# Following a minibinder across the surface of a DUF1885 protein

The target is a DUF1885 domain-containing protein from Bacillales, possibly a single domain of it.

Target sequence: MNRSIFVKLVKGSKQSEISLQQVKDLLHKYIEIFNKDGEQFDWDGYHNAVFPYNLEIKKEDDTEYLYLNAKDPLYNYILIGVGTEGDSSFIQIVIPDEDHCTIGDRQKAVEFARYLGKQLKAEVKLFNDRVMYFNPRK

The starting binder has 92 residues and three helices: SAAEALIAVLREYRRRGQEIVAAAKAAGGSASSGGGVSDPALRRRLRREIDELERDLEEAARRNEDELDLDEEAQIAFFRVFNLIRYLRALV

Structure prediction before any mutation:
Amino acid sequence: MNRSIFVKLVKGSKQSEISLQQVKDLLHKYIEIFNKDGEQFDWDGYHNAVFPYNLEIKKEDDTEYLYLNAKDPLYNYILIGVGTEGDSSFIQIVIPDEDHCTIGDRQKAVEFARYLGKQLKAEVKLFNDRVMYFNPRK
Amino acid sequence: SAAEALIAVLREYRRRGQEIVAAAKAAGGSASSGGGVSDPALRRRLRREIDELERDLEEAARRNEDELDLDEEAQIAFFRVFNLIRYLRALV
């Protein structure tokens, strides 16, 4: 089973390169957007349903990545990194292997990928290899 | 359109979820301590309603996969219901 979603910056995307800090900033914006329901309706604790992770920056060898460590036992973790392939920059979102993956992690990974893809006008290659296009191509 | 029809259904699911939030809170529910509805019969009824809502959401998602993959408004509406269901399970 494919464990990664790729958010690829292409011609027509909002920008040509992406840093890990920019990805972190976009995730904070995601949290702000979806927490508005909890604020509007005074749903105390709703923020944990929106983002059930503690976000940490980790470094392995010379590579930094975001480690989204679950706060809720119905989730496990998500890893988010950035990279390049040829001249193209991408974001890679990784869920746990099949023995440790939760439905929650999978769904949040897809949600993060779609959000990032929309914000960056990128191409998103999902777990099933389907591609979502958020960039103006014509 | 198919996306507009899906969005309307998802907004109705959101309204159903909001009613469950109100009922759970009236019964003493709290997300802070991992469940707060103490009356076992009421808790079972609320959990059944949450289960039904989640099943309906999953069915709608299965039947409308293309719309969910491609329509931003449908995606947002879906994840609003999804997040609400997770919140409901914490309340009860």

The site on the target combines an aromatic patch, including Phe34, Trp43 and Tyr46, with a helix bearing the charged Lys108, Glu111, Arg114 and Lys118. The binder's third helix supplies most of the contact, helped by the other two. All structures and outcomes here are computed rather than measured, and real binding may differ.

Each step alters the incumbent, meaning the best design so far. Changed residues always belong to the binder.

## Step 1: Glu72Trp and Tyr87Leu

In the third helix, Glu72 rests against target Lys118, while Tyr87 covers target Trp43, Gly45 and Tyr46 and hydrogen-bonds to the Asp44 backbone. With Glu72Trp and Tyr87Leu, predicted affinity falls steeply, and the starting design stays. The variant cannot be placed reliably on the target. Losing tyrosine's ring and hydroxyl is a plausible cause, but the bulky tryptophan may contribute.

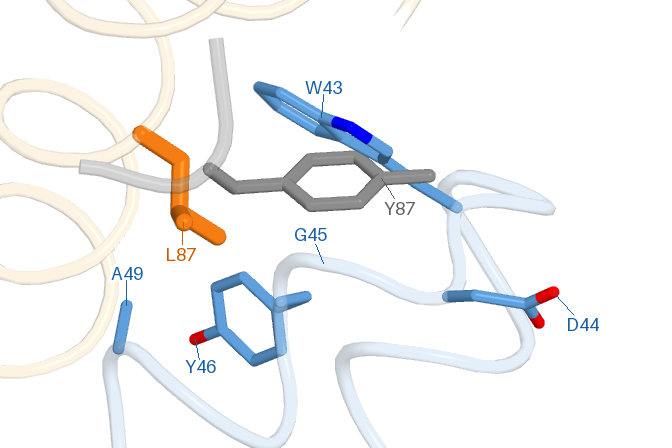
Tyr87Leu, with the old side chain in gray, the new one in orange, and target Trp43, Asp44, Gly45, Tyr46 and Ala49 in blue. Throughout, dashed lines are the polar contacts of just the one model drawn; the text follows the consensus of the predictions, so the two can differ.

## Step 2: Glu65Ser

Glu65, in the second helix, forms a salt bridge with target Arg130. For Glu65Ser, the prediction is about level with the incumbent, which stays. Serine makes no lasting target contact, suggesting that the bridge is worth little, as is common when water competes for the charges.

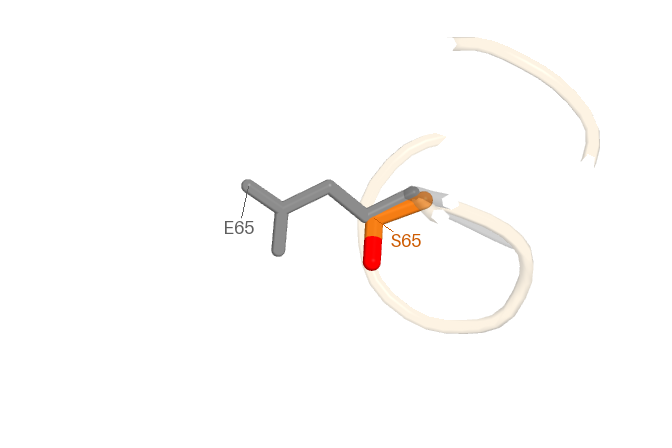
Glu65Ser, with the old binder laid onto the new pose and no target residue near enough to draw.

## Step 3: Gln18Arg and Ile76Phe

Gln18, in the first helix, touches target Trp43, and Ile76, in the third, touches target Phe34. Together, Gln18Arg and Ile76Phe appear strongly favorable to predicted binding, and both are carried forward.

Arg18 reaches target Phe41 as well as Trp43, and Phe76 lies against target Ile33, Phe34 and Tyr115. Binder Phe79 also gains target Tyr115, and binder Arg86 meets target Lys108. The larger side chains probably bury more nonpolar surface, though neither change can be credited alone.

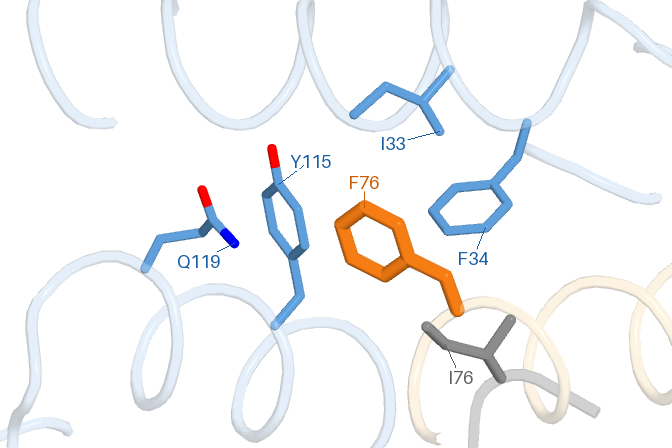
Ile76Phe beside target Ile33, Phe34, Tyr115 and Gln119.

## Step 4: Gln75Phe

Gln75, in the third helix, hydrogen-bonds to the backbone of target Arg114 and leans on Lys118. The computed effect of Gln75Phe on binding is strongly unfavorable, and it is dropped. The ring touches target Arg114 and Tyr115 but cannot make the hydrogen bond, and binder Phe79 loses Tyr115. The new packing apparently fails to repay those losses.

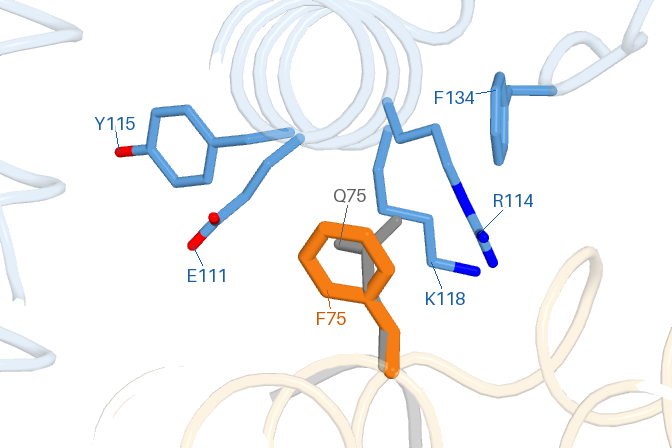
Gln75Phe beside target Arg114, Tyr115 and Lys118.

## Step 5: Glu65Lys and Tyr87Asp

Glu65 pairs with target Arg130, and Tyr87 lies on the target's Trp43 loop. With Glu65Lys and Tyr87Asp, affinity is expected to drop sharply, so the incumbent stands. No dependable bound arrangement emerges. Either change could introduce repulsion, lysine near target Arg130 or aspartate near target Asp44, and aspartate also gives up the ring.

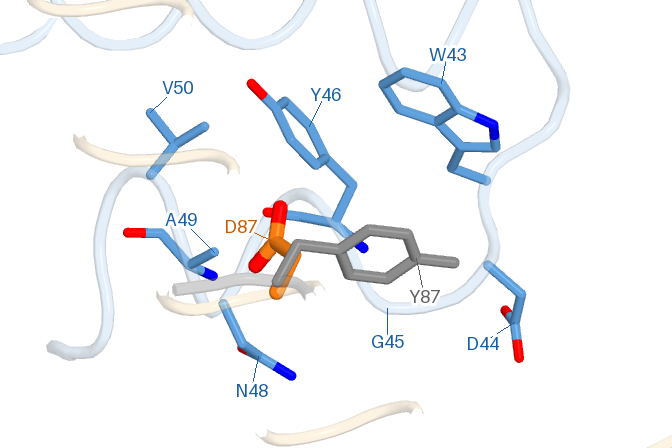
Tyr87Asp, laid onto the earlier design's pose, near target Trp43, Asp44, Gly45 and Tyr46.

## Step 6: Ser32Ala and Gln75Arg

Ser32, in a binder loop, hydrogen-bonds to target Asp44, and Gln75 to the backbone of target Arg114. Ser32Ala with Gln75Arg gives a large predicted regression from the incumbent and is set aside.

Ala32 only grazes Asp44, and Arg75 keeps target Lys118 without the backbone bond. Binder Phe76 and Phe79 both lose target Tyr115. The missing hydrogen bonds and disturbed packing probably matter, but the changes cannot be separated.

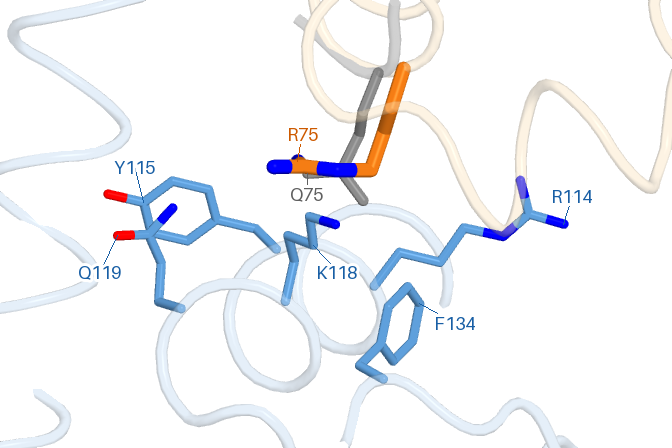
Gln75Arg beside target Arg114, Tyr115, Lys118 and Gln119.

## Step 7: Glu65Ser

Glu65Ser is now tried alongside Arg18 and Phe76, where Glu65 still pairs with target Arg130. It again seems inconsequential for predicted binding and is not kept. Serine finds no stable partner, strengthening the inference that this bridge is dispensable.

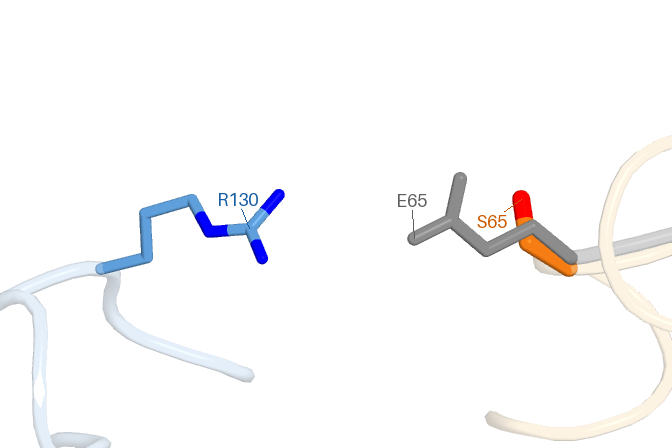
Glu65Ser near target Arg130.

## Step 8: Arg18Val and Phe79Tyr

Arg18 lies against target Phe41 and Trp43, while Phe79, in the third helix, contacts target Phe34, Glu111 and Tyr115. The modelled effect of Arg18Val with Phe79Tyr is unfavorable, and neither is retained.

Valine keeps both aromatic partners, but Tyr79 trades target Tyr115 for Arg114. Binder Lys25 and Gln75 lose their hydrogen bonds to the target backbone, and binder Glu65 its salt bridge. Such scattered losses suggest that the binder shifts on the site.

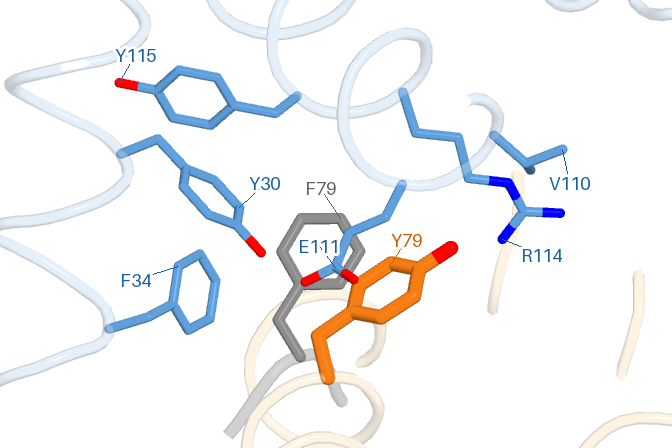
Phe79Tyr among target Tyr30, Phe34, Glu111, Arg114 and Tyr115.

## Step 9: Ala31Met and Asn83Thr

Loop residue Ala31 just brushes target Asp44 and Gly45. Asn83, in the third helix, touches target Val50 and hydrogen-bonds to Lys108. With Ala31Met and Asn83Thr, predicted affinity decreases greatly, and the incumbent stays.

Met31 meets target Gly45, and Thr83 contacts target Tyr46, Ala49 and Val50 without bonding to Lys108. Polar links to target Lys118, Gln119 and Arg130 also disappear. Threonine's shorter reach and branched shape may suit this helical position poorly, though methionine could share the blame.

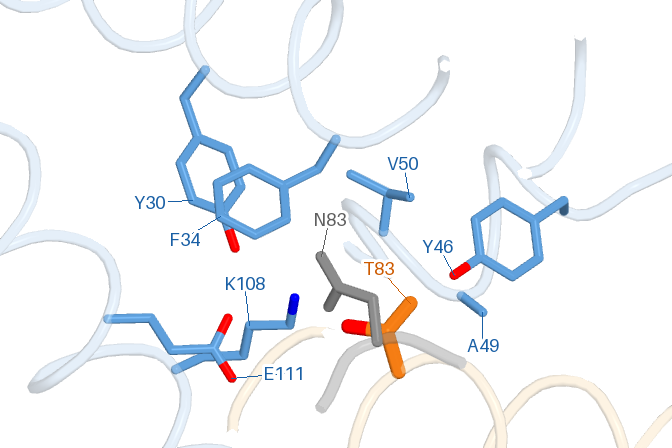
Asn83Thr among target Tyr46, Ala49, Val50 and Lys108.

## Step 10: Leu57Ala

Leu57, in the second helix, has no persistent contact with the target. Leu57Ala is a predicted improvement on the incumbent and is carried forward. Alanine makes no such contact either, but binder Phe79 now reaches target Tyr30. The smaller side chain might let the helices settle differently, although the contacts do not establish a cause.

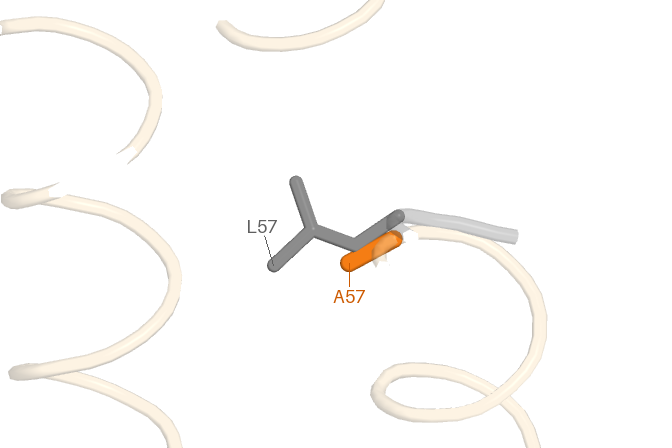
Leu57Ala, with no target residue near enough to draw.

## Step 11: Leu84Phe and Tyr87Trp

Leu84 and Tyr87, a helical turn apart, both touch target Trp43. Leu84Phe with Tyr87Trp appears unfavorable to modelled binding, and the pair is dropped. Both new rings contact Trp43, and Trp87 keeps the bond to the target's Asp44 backbone while losing Gly45. Binder Arg18 and Val21 lose Trp43, so the added bulk may crowd out the first helix.

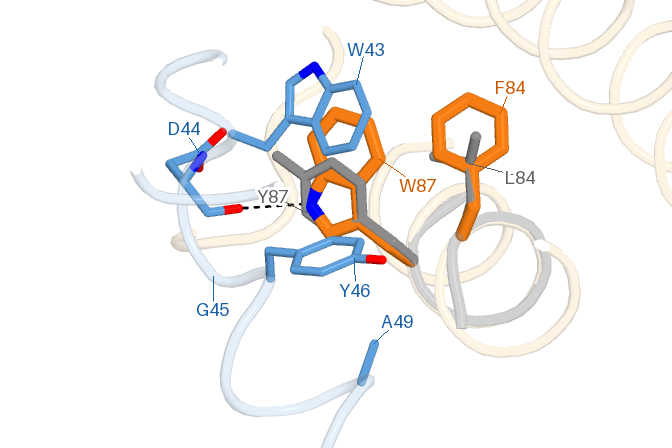
Tyr87Trp and Leu84Phe beside target Trp43, Asp44, Gly45 and Tyr46.

## Step 12: Gln75Phe

Gln75Phe returns with Ala57 in place, again replacing a glutamine bonded to the backbone of target Arg114. Its predicted effect on binding is unfavorable, and Gln75 stays. The ring contacts target Arg114, Tyr115 and Lys118, but binder Phe79 again loses Tyr115, and contacts with target Met132 and Gln119 vanish. Glutamine's hydrogen bond seems more useful here than extra nonpolar surface.

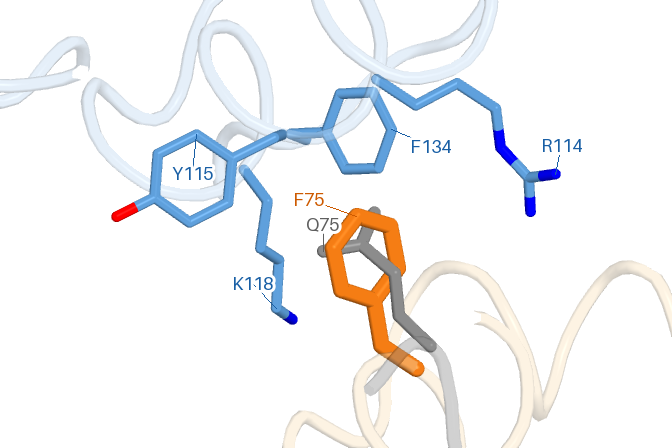
Gln75Phe beside target Arg114, Tyr115, Lys118 and Phe134.

## Step 13: Phe79Tyr

Phe79 now sits among target Tyr30, Phe34, Glu111 and Tyr115. With Phe79Tyr alone, affinity is expected to decrease, so phenylalanine remains. Tyrosine gains a hydrogen bond to the Glu111 backbone but loses Tyr30 and Tyr115, and binder Gln75 loses its bond to the target backbone, as in step 8. Accommodating the hydroxyl probably pulls the ring away from its aromatic neighbors.

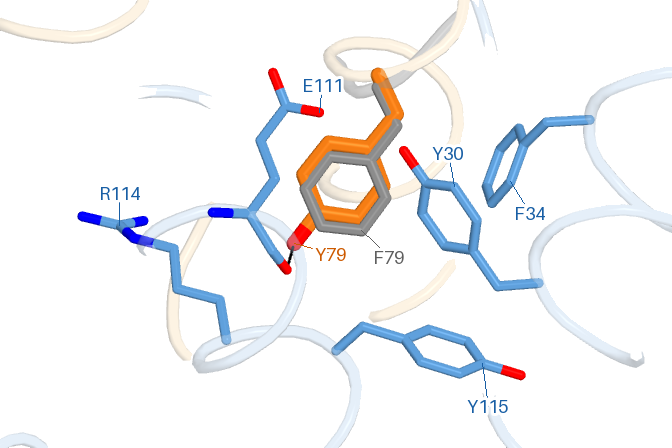
Phe79Tyr among target Tyr30, Phe34, Glu111, Arg114 and Tyr115.

## Step 14: Asp69Glu

Asp69, in the second helix, forms a salt bridge with target Arg114 and touches Met132 and Phe134. For Asp69Glu, computed binding is essentially that of the incumbent, which stays. The longer side chain retains only Met132, suggesting that this part of the interface tolerates some rearrangement.

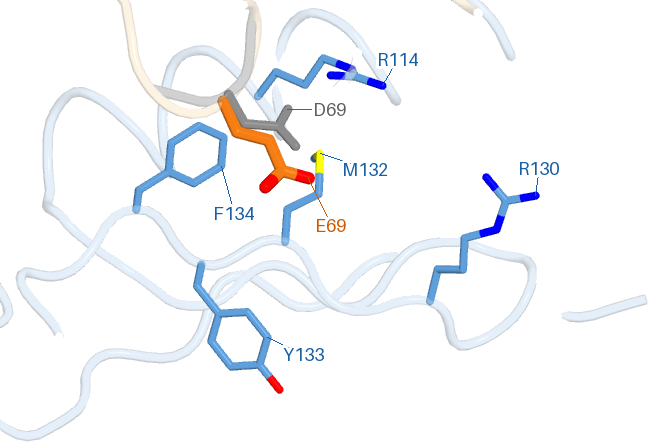
Asp69Glu near target Arg114, Arg130, Met132 and Phe134.

## Step 15: Phe82Leu

Phe82, in the third helix, makes only glancing contact with target Glu111. Phe82Leu seems to matter little for predicted binding and is not adopted. Leucine is similarly peripheral, which probably explains the tolerance. Contacts from binder Asp69 to target Met132 and binder Phe79 to target Tyr30 also lapse, a caution against crediting Tyr30 alone for step 10.

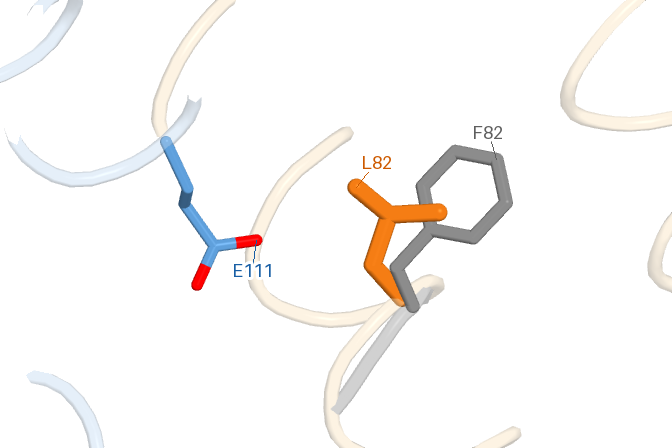
Phe82Leu near target Glu111.

## Step 16: Arg86Ala

Arg86, in the third helix, touches target Ala49 and the like-charged Lys108, and forms a salt bridge with target Glu111. The computed effect of Arg86Ala on binding is unfavorable, so arginine stays. Alanine retains only Ala49. The bridge and the long side chain's packing apparently outweigh any repulsion from Lys108.

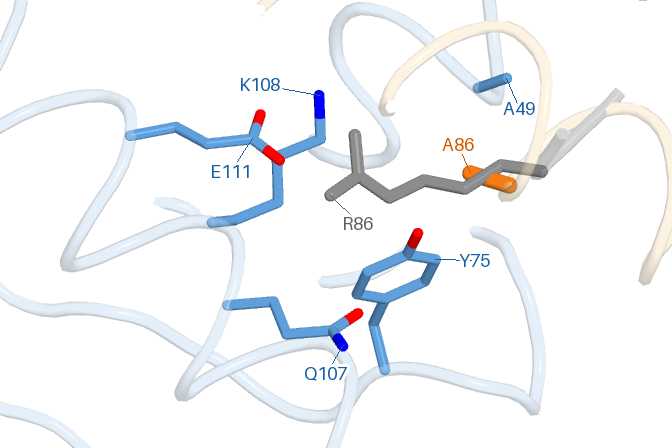
Arg86Ala near target Ala49, Lys108 and Glu111.

## Step 17: Arg86Met and Tyr87Phe

Arg86 pairs with target Glu111, and Tyr87 bonds to the backbone of target Asp44. Arg86Met with Tyr87Phe is predicted to fall far behind the incumbent and is discarded.

Met86 touches only target Tyr75. Phe87 preserves the ring's packing but lacks the hydrogen bond, and binder Ser32 also loses its bond to Asp44. Nonpolar replacements of similar size seem insufficient, although each change's share is unknown.

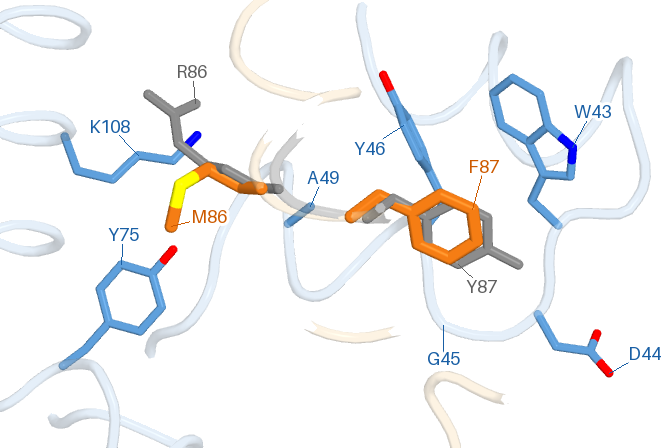
Tyr87Phe and Arg86Met near target Trp43, Asp44, Tyr46, Tyr75 and Lys108.

## Step 18: Lys25Ala and Tyr87Gln

Lys25, in the first helix, hydrogen-bonds to the backbone of target Asp42, and Tyr87 holds the same target loop. With Lys25Ala and Tyr87Gln, predicted affinity drops greatly, and the incumbent remains. The variant has no trustworthy placement, perhaps because both attachments to the loop are disturbed at once.

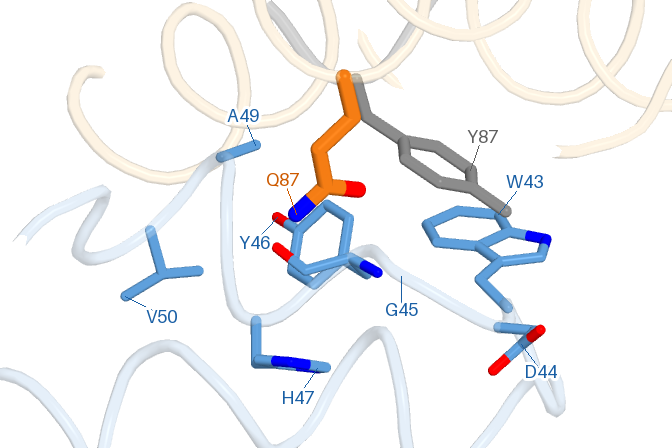
Tyr87Gln, laid onto the earlier design's pose, near target Trp43, Asp44, Gly45 and Tyr46.

## The resulting design

The best design carries Gln18Arg, Leu57Ala and Ile76Phe. It is predicted to bind far better than the start, with a confidently modelled interface.

Final sequence: SAAEALIAVLREYRRRGREIVAAAKAAGGSASSGGGVSDPALRRRLRREIDELERDAEEAARRNEDELDLDEEAQFAFFRVFNLIRYLRALV

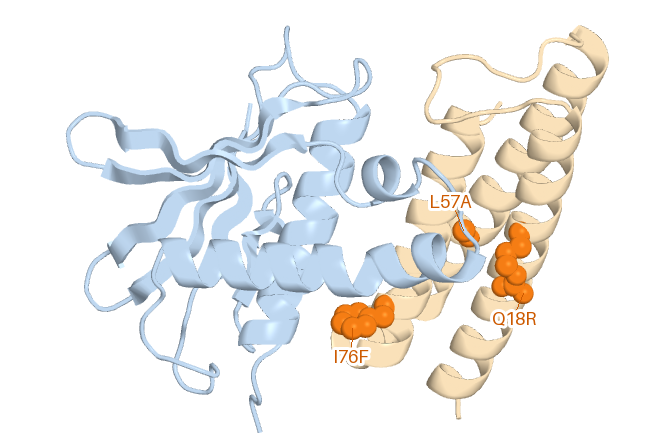
The final complex, with the target in pale blue, the binder in pale orange, and side chains that differ from the start as orange spheres.

## What this target wants

The predictions favor well-fitted packing on the target's aromatic surfaces. Binder Phe76 and Phe79 cover target Phe34 and Tyr115, while binder Arg18, Val21, Leu84 and Tyr87 gather around target Trp43. Arg18 and Phe76 are supported as a pair. Away from the interface, alanine is preferred to leucine at binder position 57.

They also favor particular polar groups on the binder: Gln75 for the backbone of target Arg114, Arg86 for target Glu111, and probably Asn83 for target Lys108. Binder position 87 appears to want tyrosine's combination of ring and hydroxyl, although it is never changed alone. Binder positions 65, 69 and 82 tolerate serine, glutamate and leucine, respectively.

The predictions discourage a ring at binder position 75, a hydroxyl on the ring at 79, loss of arginine at 86, and enlarging 84 and 87 together. An added contact is no guarantee of progress: a salt bridge from binder Arg80 to target Asp37 reappears in several variants predicted to bind worse. The favored designs extend aromatic packing while preserving their hydrogen bonds to the target's backbone.